A binder for the HTH-type transcriptional regulator Xre, from Bacillaceae, faces a mixed surface. Aromatic and aliphatic side chains lie among acidic and basic ones, so the binder has to cover greasy patches while leaving nearby charges with either water or a partner.

Target sequence: MSILAKRMRHIREIKGHSQTKVAHALGISNVQLSRYESSERKPDPDFIKNIADFYEVSTDYLLGIIDTYTHQHSDEIDKVLNDPELGLWFKDIKDSAPERQEELRQFWEFIKMKEKNRKPEDKQK

The starting binder, a 64-residue minibinder with two helices, was: MSLSDVLDELLFLRATLRNIRRAEASPDADSPETQRQIAQKRSAAASQTERVFRMIREFLRENS

A model of the two together, with the target as the first chain:
Amino acid sequence: MSILAKRMRHIREIKGHSQTKVAHALGISNVQLSRYESSERKPDPDFIKNIADFYEVSTDYLLGIIDTYTHQHSDEIDKVLNDPELGLWFKDIKDSAPERQEELRQFWEFIKMKEKNRKPEDKQK
Amino acid sequence: MSLSDVLDELLFLRATLRNIRRAEASPDADSPETQRQIAQKRSAAASQTERVFRMIREFLRENS
């Protein structure tokens, strides 16, 4: 089994995601993802970049060039709050679904409050 | 329903949205095959959006 296939499966399992969920997110079939994770088929280089981007690891990690990746749960709030793609998606929701707009607004305020309160103890000056 | 679960789902949605943008910006965007792939990715994004709101609703209920 190739390093790429092994690391794709490992990262998916660490993040606790099913093949179905990940395949759907990547825009491929469950069968295609299964073949990638078993080394029955190799994804092309452009799709490897999409996989790395999706899992938020480097292509160097996926390809076995380095042995470590960084997974930081605390960075997820910053990524969600400041992501331009999610900003555009949020704008589309505001225009189409008022009840969903309110749910999203409440969630966004909640995570903004959590992120605002995260830092003060790091540096007292 | 944990905050991390909701954030992970939002980041999955982000990945799908980025893939749609890349496909739409590609030189092959007008081909029938690329348009079929874009439609498949948009369907994935719609399903992910539905799941996100279900998860947010559960999260808010538990943390209100």

All structures and shifts in binding described here were computed, and none was measured at the bench.

## Design 1: F12W/S43T

The changes F12W/S43T left predicted affinity about the same. In the binder's first helix, Phe12 had rested against the target's His17, Lys21 and Phe54, whereas tryptophan met Ile14 instead. Binder Ala15 also lost target Phe54, and position 43 had no stable partner either way. The starting design was kept.

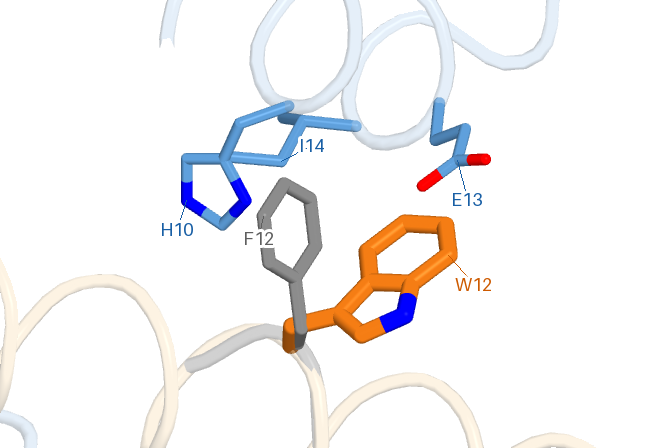
F12W near target His10, Glu13 and Ile14, with the old binder laid onto the new pose, the old side chain gray, the new one orange and target residues blue. Throughout, dashed lines are the polar contacts of just the one model drawn; the description keeps to bonds found in a majority of the models.

## Design 2: L10N

With L10N in place, the binder was predicted to fall far short of the starting design. Leu10, in the first helix, had nestled among the target's Val80, Leu86, Trp89 and Phe107. The variant could not be placed reliably, probably because a polar amide would shed its water there with little in return.

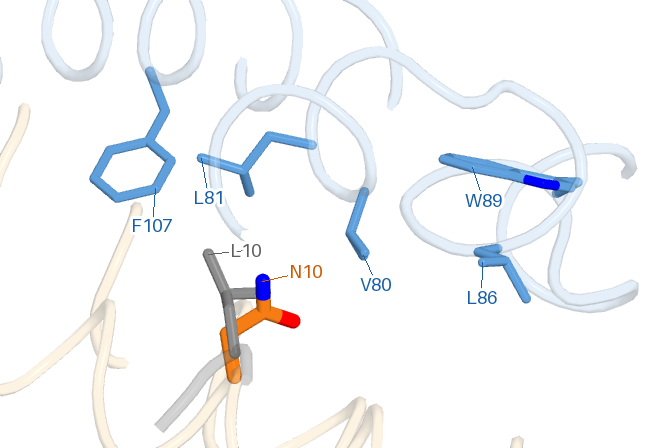
L10N with target Val80, Leu81, Leu86, Trp89 and Phe107.

## Design 3: R21M

Introducing R21M weakened modelled binding. Arg21, in the binder's first helix, had both lain against target Glu85 and formed a salt bridge with it. Methionine kept only the packing. Although binder Arg18 picked up a bridge to Glu85, that apparently did not replace the original pair.

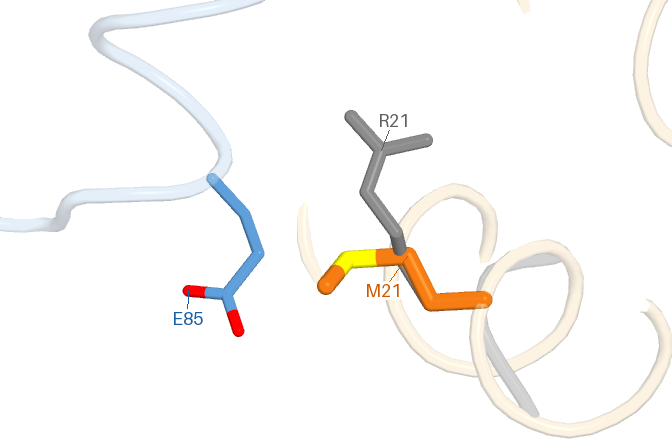
R21M beside target Glu85, with the old binder laid onto the new pose.

## Design 4: R14V

R14V amounted to a downgrade in predicted binding. Valine at this first-helix position still touched the target's Asp83 and Leu86, but arginine's salt bridges to Glu56 and Asp83 disappeared, and binder Leu13 lost target Leu86. This acidic stretch seemed to need charge as well as packing.

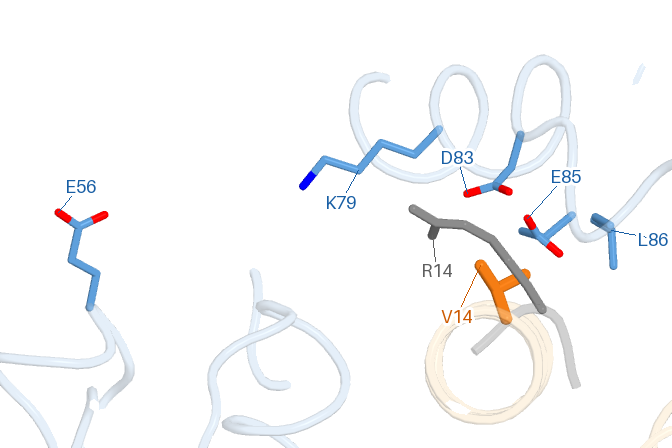
R14V with target Glu56, Lys79, Asp83, Glu85 and Leu86.

## Design 5: A15F

With A15F in place, predicted binding rose. The small alanine in the first helix had reached only target Phe54, while phenylalanine also reached Ala25 and Leu26. The ring probably covered nonpolar surface that a methyl group had left open. This became the best design so far.

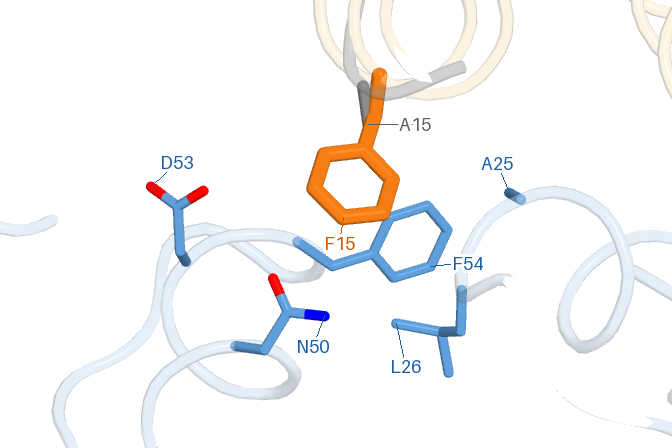
A15F with target Ala25, Leu26, Asn50, Asp53 and Phe54.

## Design 6: K41M/F53M

Next came K41M/F53M, and computed affinity improved greatly. Both positions lie in the binder's second helix. Lys41 had only grazed the target's His24 and Gly27, whereas Met41 settled against Ala25, Leu26 and Gly27. Met53 kept phenylalanine's contacts with target Trp89, Arg100 and Leu104 but gave up Ile93.

Elsewhere, binder Thr16 gained target Ala25, while salt bridges to target Asp53 and Glu56 were lost. Better nonpolar packing is a plausible explanation, though neither change was tested alone. Both were carried forward with A15F as the best design so far.

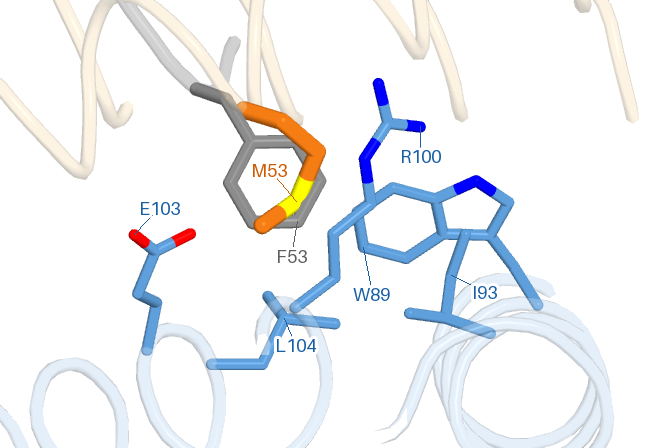
F53M with target Trp89, Ile93, Arg100, Glu103 and Leu104.

## Design 7: D30Q/V52I

Carrying D30Q/V52I, the binder roughly matched the best design so far in the prediction. Loop position 30 made no lasting contact in either form, and position 52, in the second helix, touched target Trp89 as either valine or isoleucine. Binder Leu17 lost Trp89 at no evident net cost. Neither change was kept.

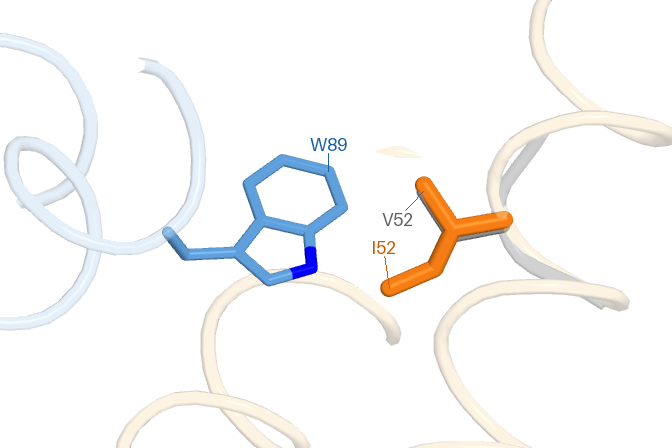
V52I beside target Trp89.

## Design 8: D8R/L60I

When D8R/L60I was introduced, predicted binding weakened. In the first helix, Arg8 turned a like-charge encounter with target Glu76 into a salt bridge. In the second, Ile60 kept the target's Glu103 and Gln106 and added Phe107. Both look favorable, so the contacts do not explain the decline.

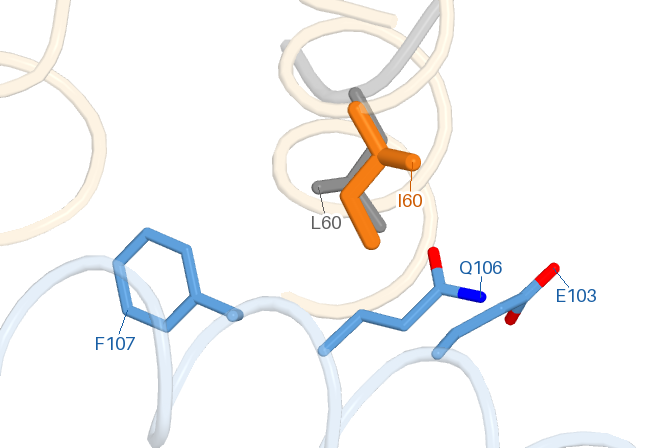
L60I with target Glu103, Gln106 and Phe107.

## Design 9: Q37E

Q37E was a step down for modelled binding. Gln37, in the binder's second helix, had leaned on target Gly27, and glutamate scarcely reached it. A charged carboxylate may have preferred water to a spot that suited the neutral amide.

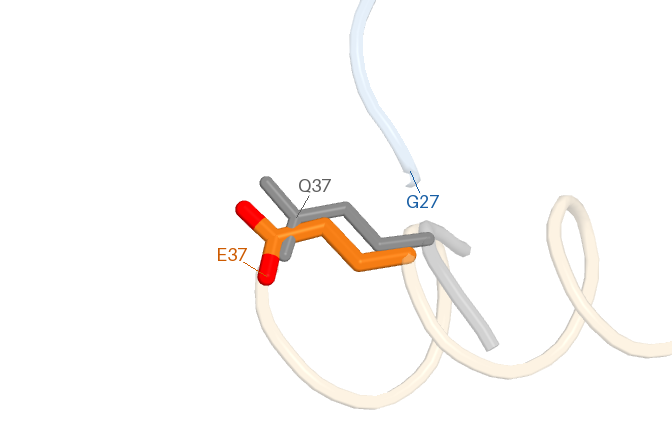
Q37E beside target Gly27.

## Design 10: D30Q/S43D

With D30Q/S43D in place, predicted binding stayed level. One negative charge left the binder's loop and another appeared on its second helix, but neither position engaged the target steadily. A new salt bridge from binder Arg18 to target Glu85 brought no clear benefit, and the pair was set aside.

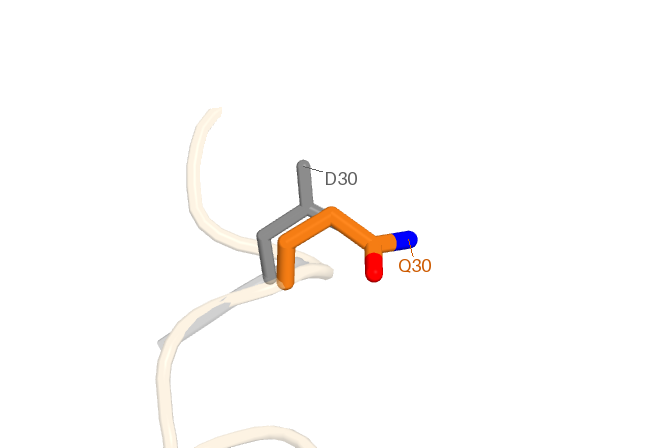
D30Q, with no target residue close enough to be drawn.

## Design 11: F15K/V52I

After F15K/V52I, computed affinity worsened. Lys15 retained target Phe54 but lost Ala25 and Leu26, while Ile52 touched Trp89 as valine had. Several polar contacts rearranged, and binder Met53 lost target Trp89. Since V52I had been tolerated in design 7, losing the ring at position 15 was the likelier cause.

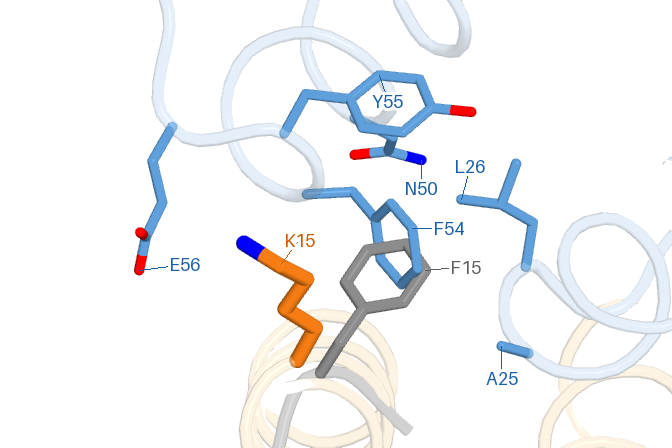
F15K with target Ala25, Leu26, Asn50, Phe54, Tyr55 and Glu56.

## Design 12: V52I

With V52I alone, the binder was predicted to perform about as well as the best design so far. The extra carbon found no partner beyond target Trp89, and the change was not retained. This strengthened the case that F15K had caused the preceding loss.

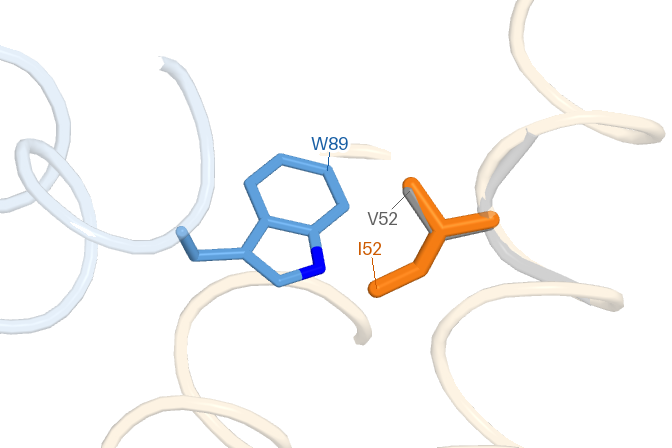
V52I next to target Trp89.

## Design 13: L7F/R14D

Introducing L7F/R14D into the first helix sharply weakened predicted binding. Phe7 kept the target's Glu76 and Val80 and added Ile77, Phe107 and Ile111. Asp14, however, put a negative charge beside target Asp83, where arginine had made a salt bridge. Repulsion would fit the earlier loss with R14V, although crowding by the new ring could not be excluded.

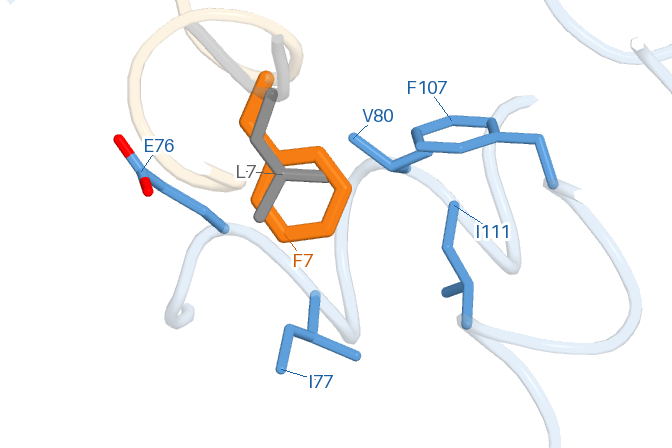
L7F with target Glu76, Ile77, Val80, Phe107 and Ile111.

## Design 14: S43D

S43D by itself was a neutral change for modelled binding. Neither serine nor aspartate held a contact with the target from this second-helix position, so the added charge presumably stayed in water. Serine was kept.

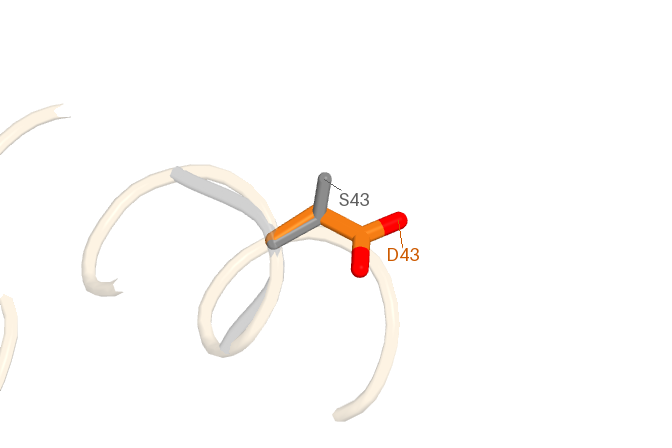
S43D, with no target residue near enough to be drawn.

## Design 15: F15A/M53F

With F15A/M53F restoring two starting residues, predicted binding fell. Ala15 lost the target's Ala25 and Leu26, while Phe53 regained Ile93. Salt bridges shifted, and binder Asn19 lost its hydrogen bond to target Asn50. Met41 alone thus did not sustain the full gain, though the cost of each reversal remained unresolved.

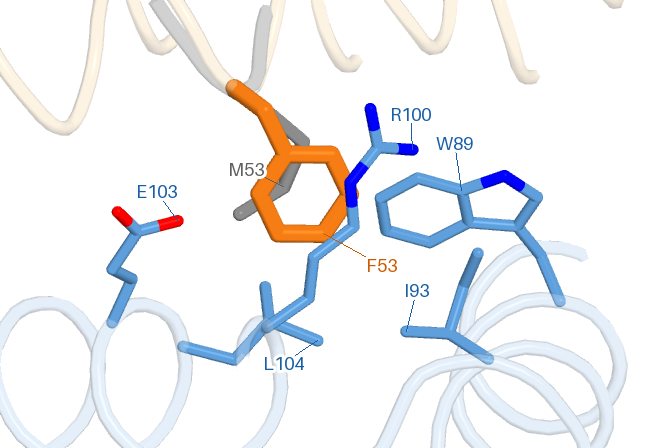
M53F with target Trp89, Ile93, Arg100, Glu103 and Leu104.

## Design 16: F12Q

The change F12Q made computed affinity much worse. In the best design so far, binder Phe12 lay against the target's His17, Lys21, Val22, Ala25 and Phe54. Glutamine kept His17 and Phe54 and hydrogen-bonded to the histidine, but lost the rest. Binder Thr16 and Asn19 also let go of target Ala25. A broad aromatic face seemed to matter here, consistent with the earlier tolerance of tryptophan.

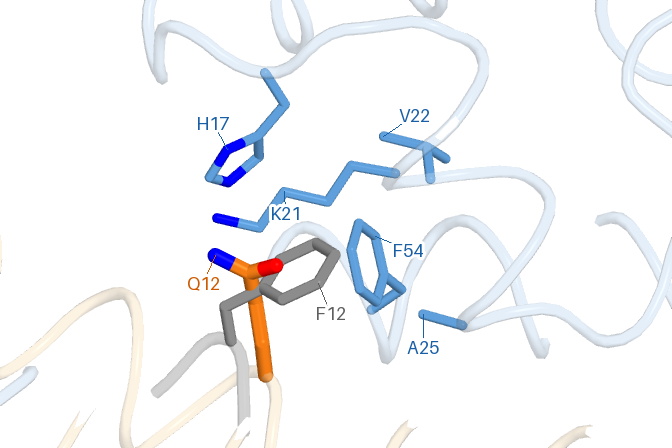
F12Q with target His17, Lys21, Val22, Ala25 and Phe54.

## Design 17: T49F/M53E

With T49F/M53E in its second helix, the binder was predicted to underperform the best design so far. Phe49 still touched target Trp89 but lacked threonine's hydrogen bond to it. Glu53 exchanged methionine's packing for a salt bridge to target Arg100, while binder Glu50 lost its own bridge to that arginine. The charge pair had in effect only moved, and either change could have caused the loss.

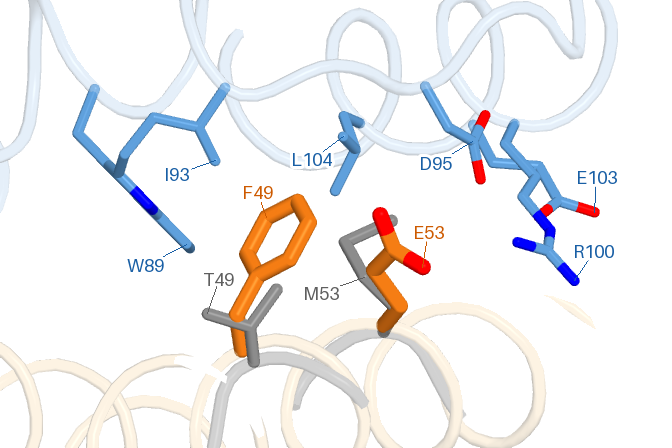
T49F/M53E with target Trp89, Ile93, Asp95, Arg100, Glu103 and Leu104.

## Design 18: V6F/F15E

Once V6F/F15E was introduced, modelled binding weakened severely. In the first helix, Val6 had touched target Phe107, and Phe15 had covered Ala25, Leu26 and Phe54. No trustworthy arrangement emerged for the variant. A carboxylate on that nonpolar patch would probably be costly, but extra bulk at position 6 may also have contributed.

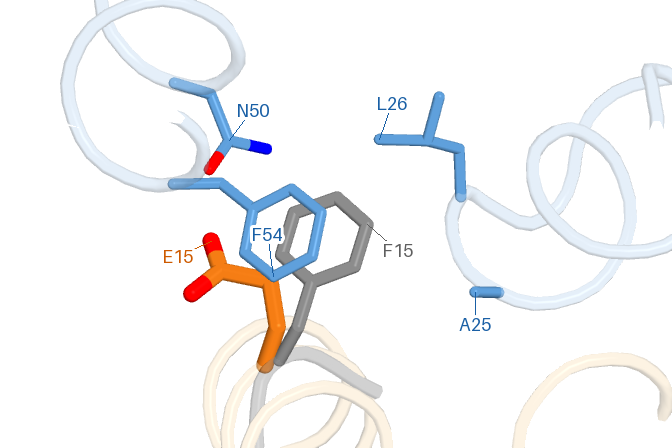
F15E near target Ala25, Leu26, Asn50 and Phe54, with the variant laid onto the earlier design's pose.

## Design 19: D30Q

With D30Q alone, predicted binding held level. This binder loop position had no steady partner on the target before or after, which probably explains why its charge mattered little. The change was not kept.

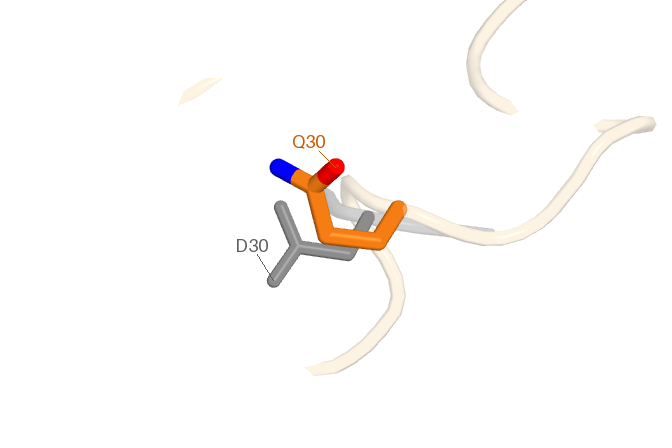
D30Q, with no target residue within drawing distance.

## What this target wants from a binder

The best design overall was design 6, which carried A15F/K41M/F53M and was predicted, with a confidently modelled interface, to bind far better than the start.

Final sequence: MSLSDVLDELLFLRFTLRNIRRAEASPDADSPETQRQIAQMRSAAASQTERVMRMIREFLRENS

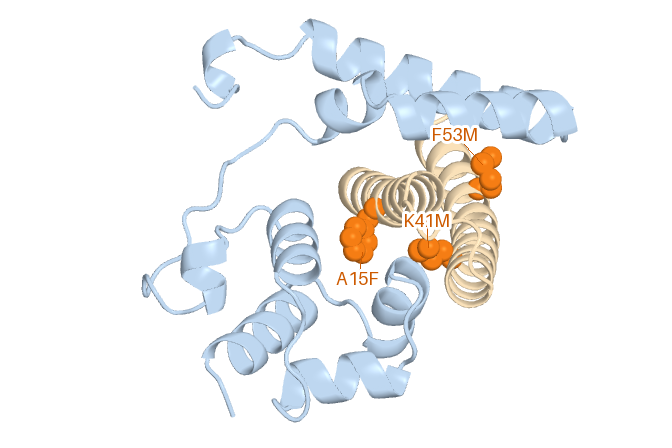
The whole final complex, with the target pale blue, the binder pale orange and the side chains that differ from the start as orange spheres.

The predictions favor a binder that covers two largely nonpolar patches. On the patch around target Trp89 and Phe107, they favor leucine at binder position 10, supported by the pairing of a hydrogen-bonding Thr49 with a nonpolar Met53. On the patch around target Ala25, Leu26 and Phe54, they favor aromatic rings at binder positions 12 and 15. Binder Met41 adds packing there, though its benefit was seen only together with Met53, and a neutral Gln37 suits the adjacent target Gly27.

Beside these patches, the predictions favor arginines at binder positions 14 and 21, facing target Asp83 and Glu85. Binder positions 30, 43 and 52 were indifferent to the changes tried. The moves to avoid are placing polar or charged side chains on the nonpolar patches and removing the positive charges that face the acidic stretch, even when a new hydrogen bond or salt bridge appears in exchange.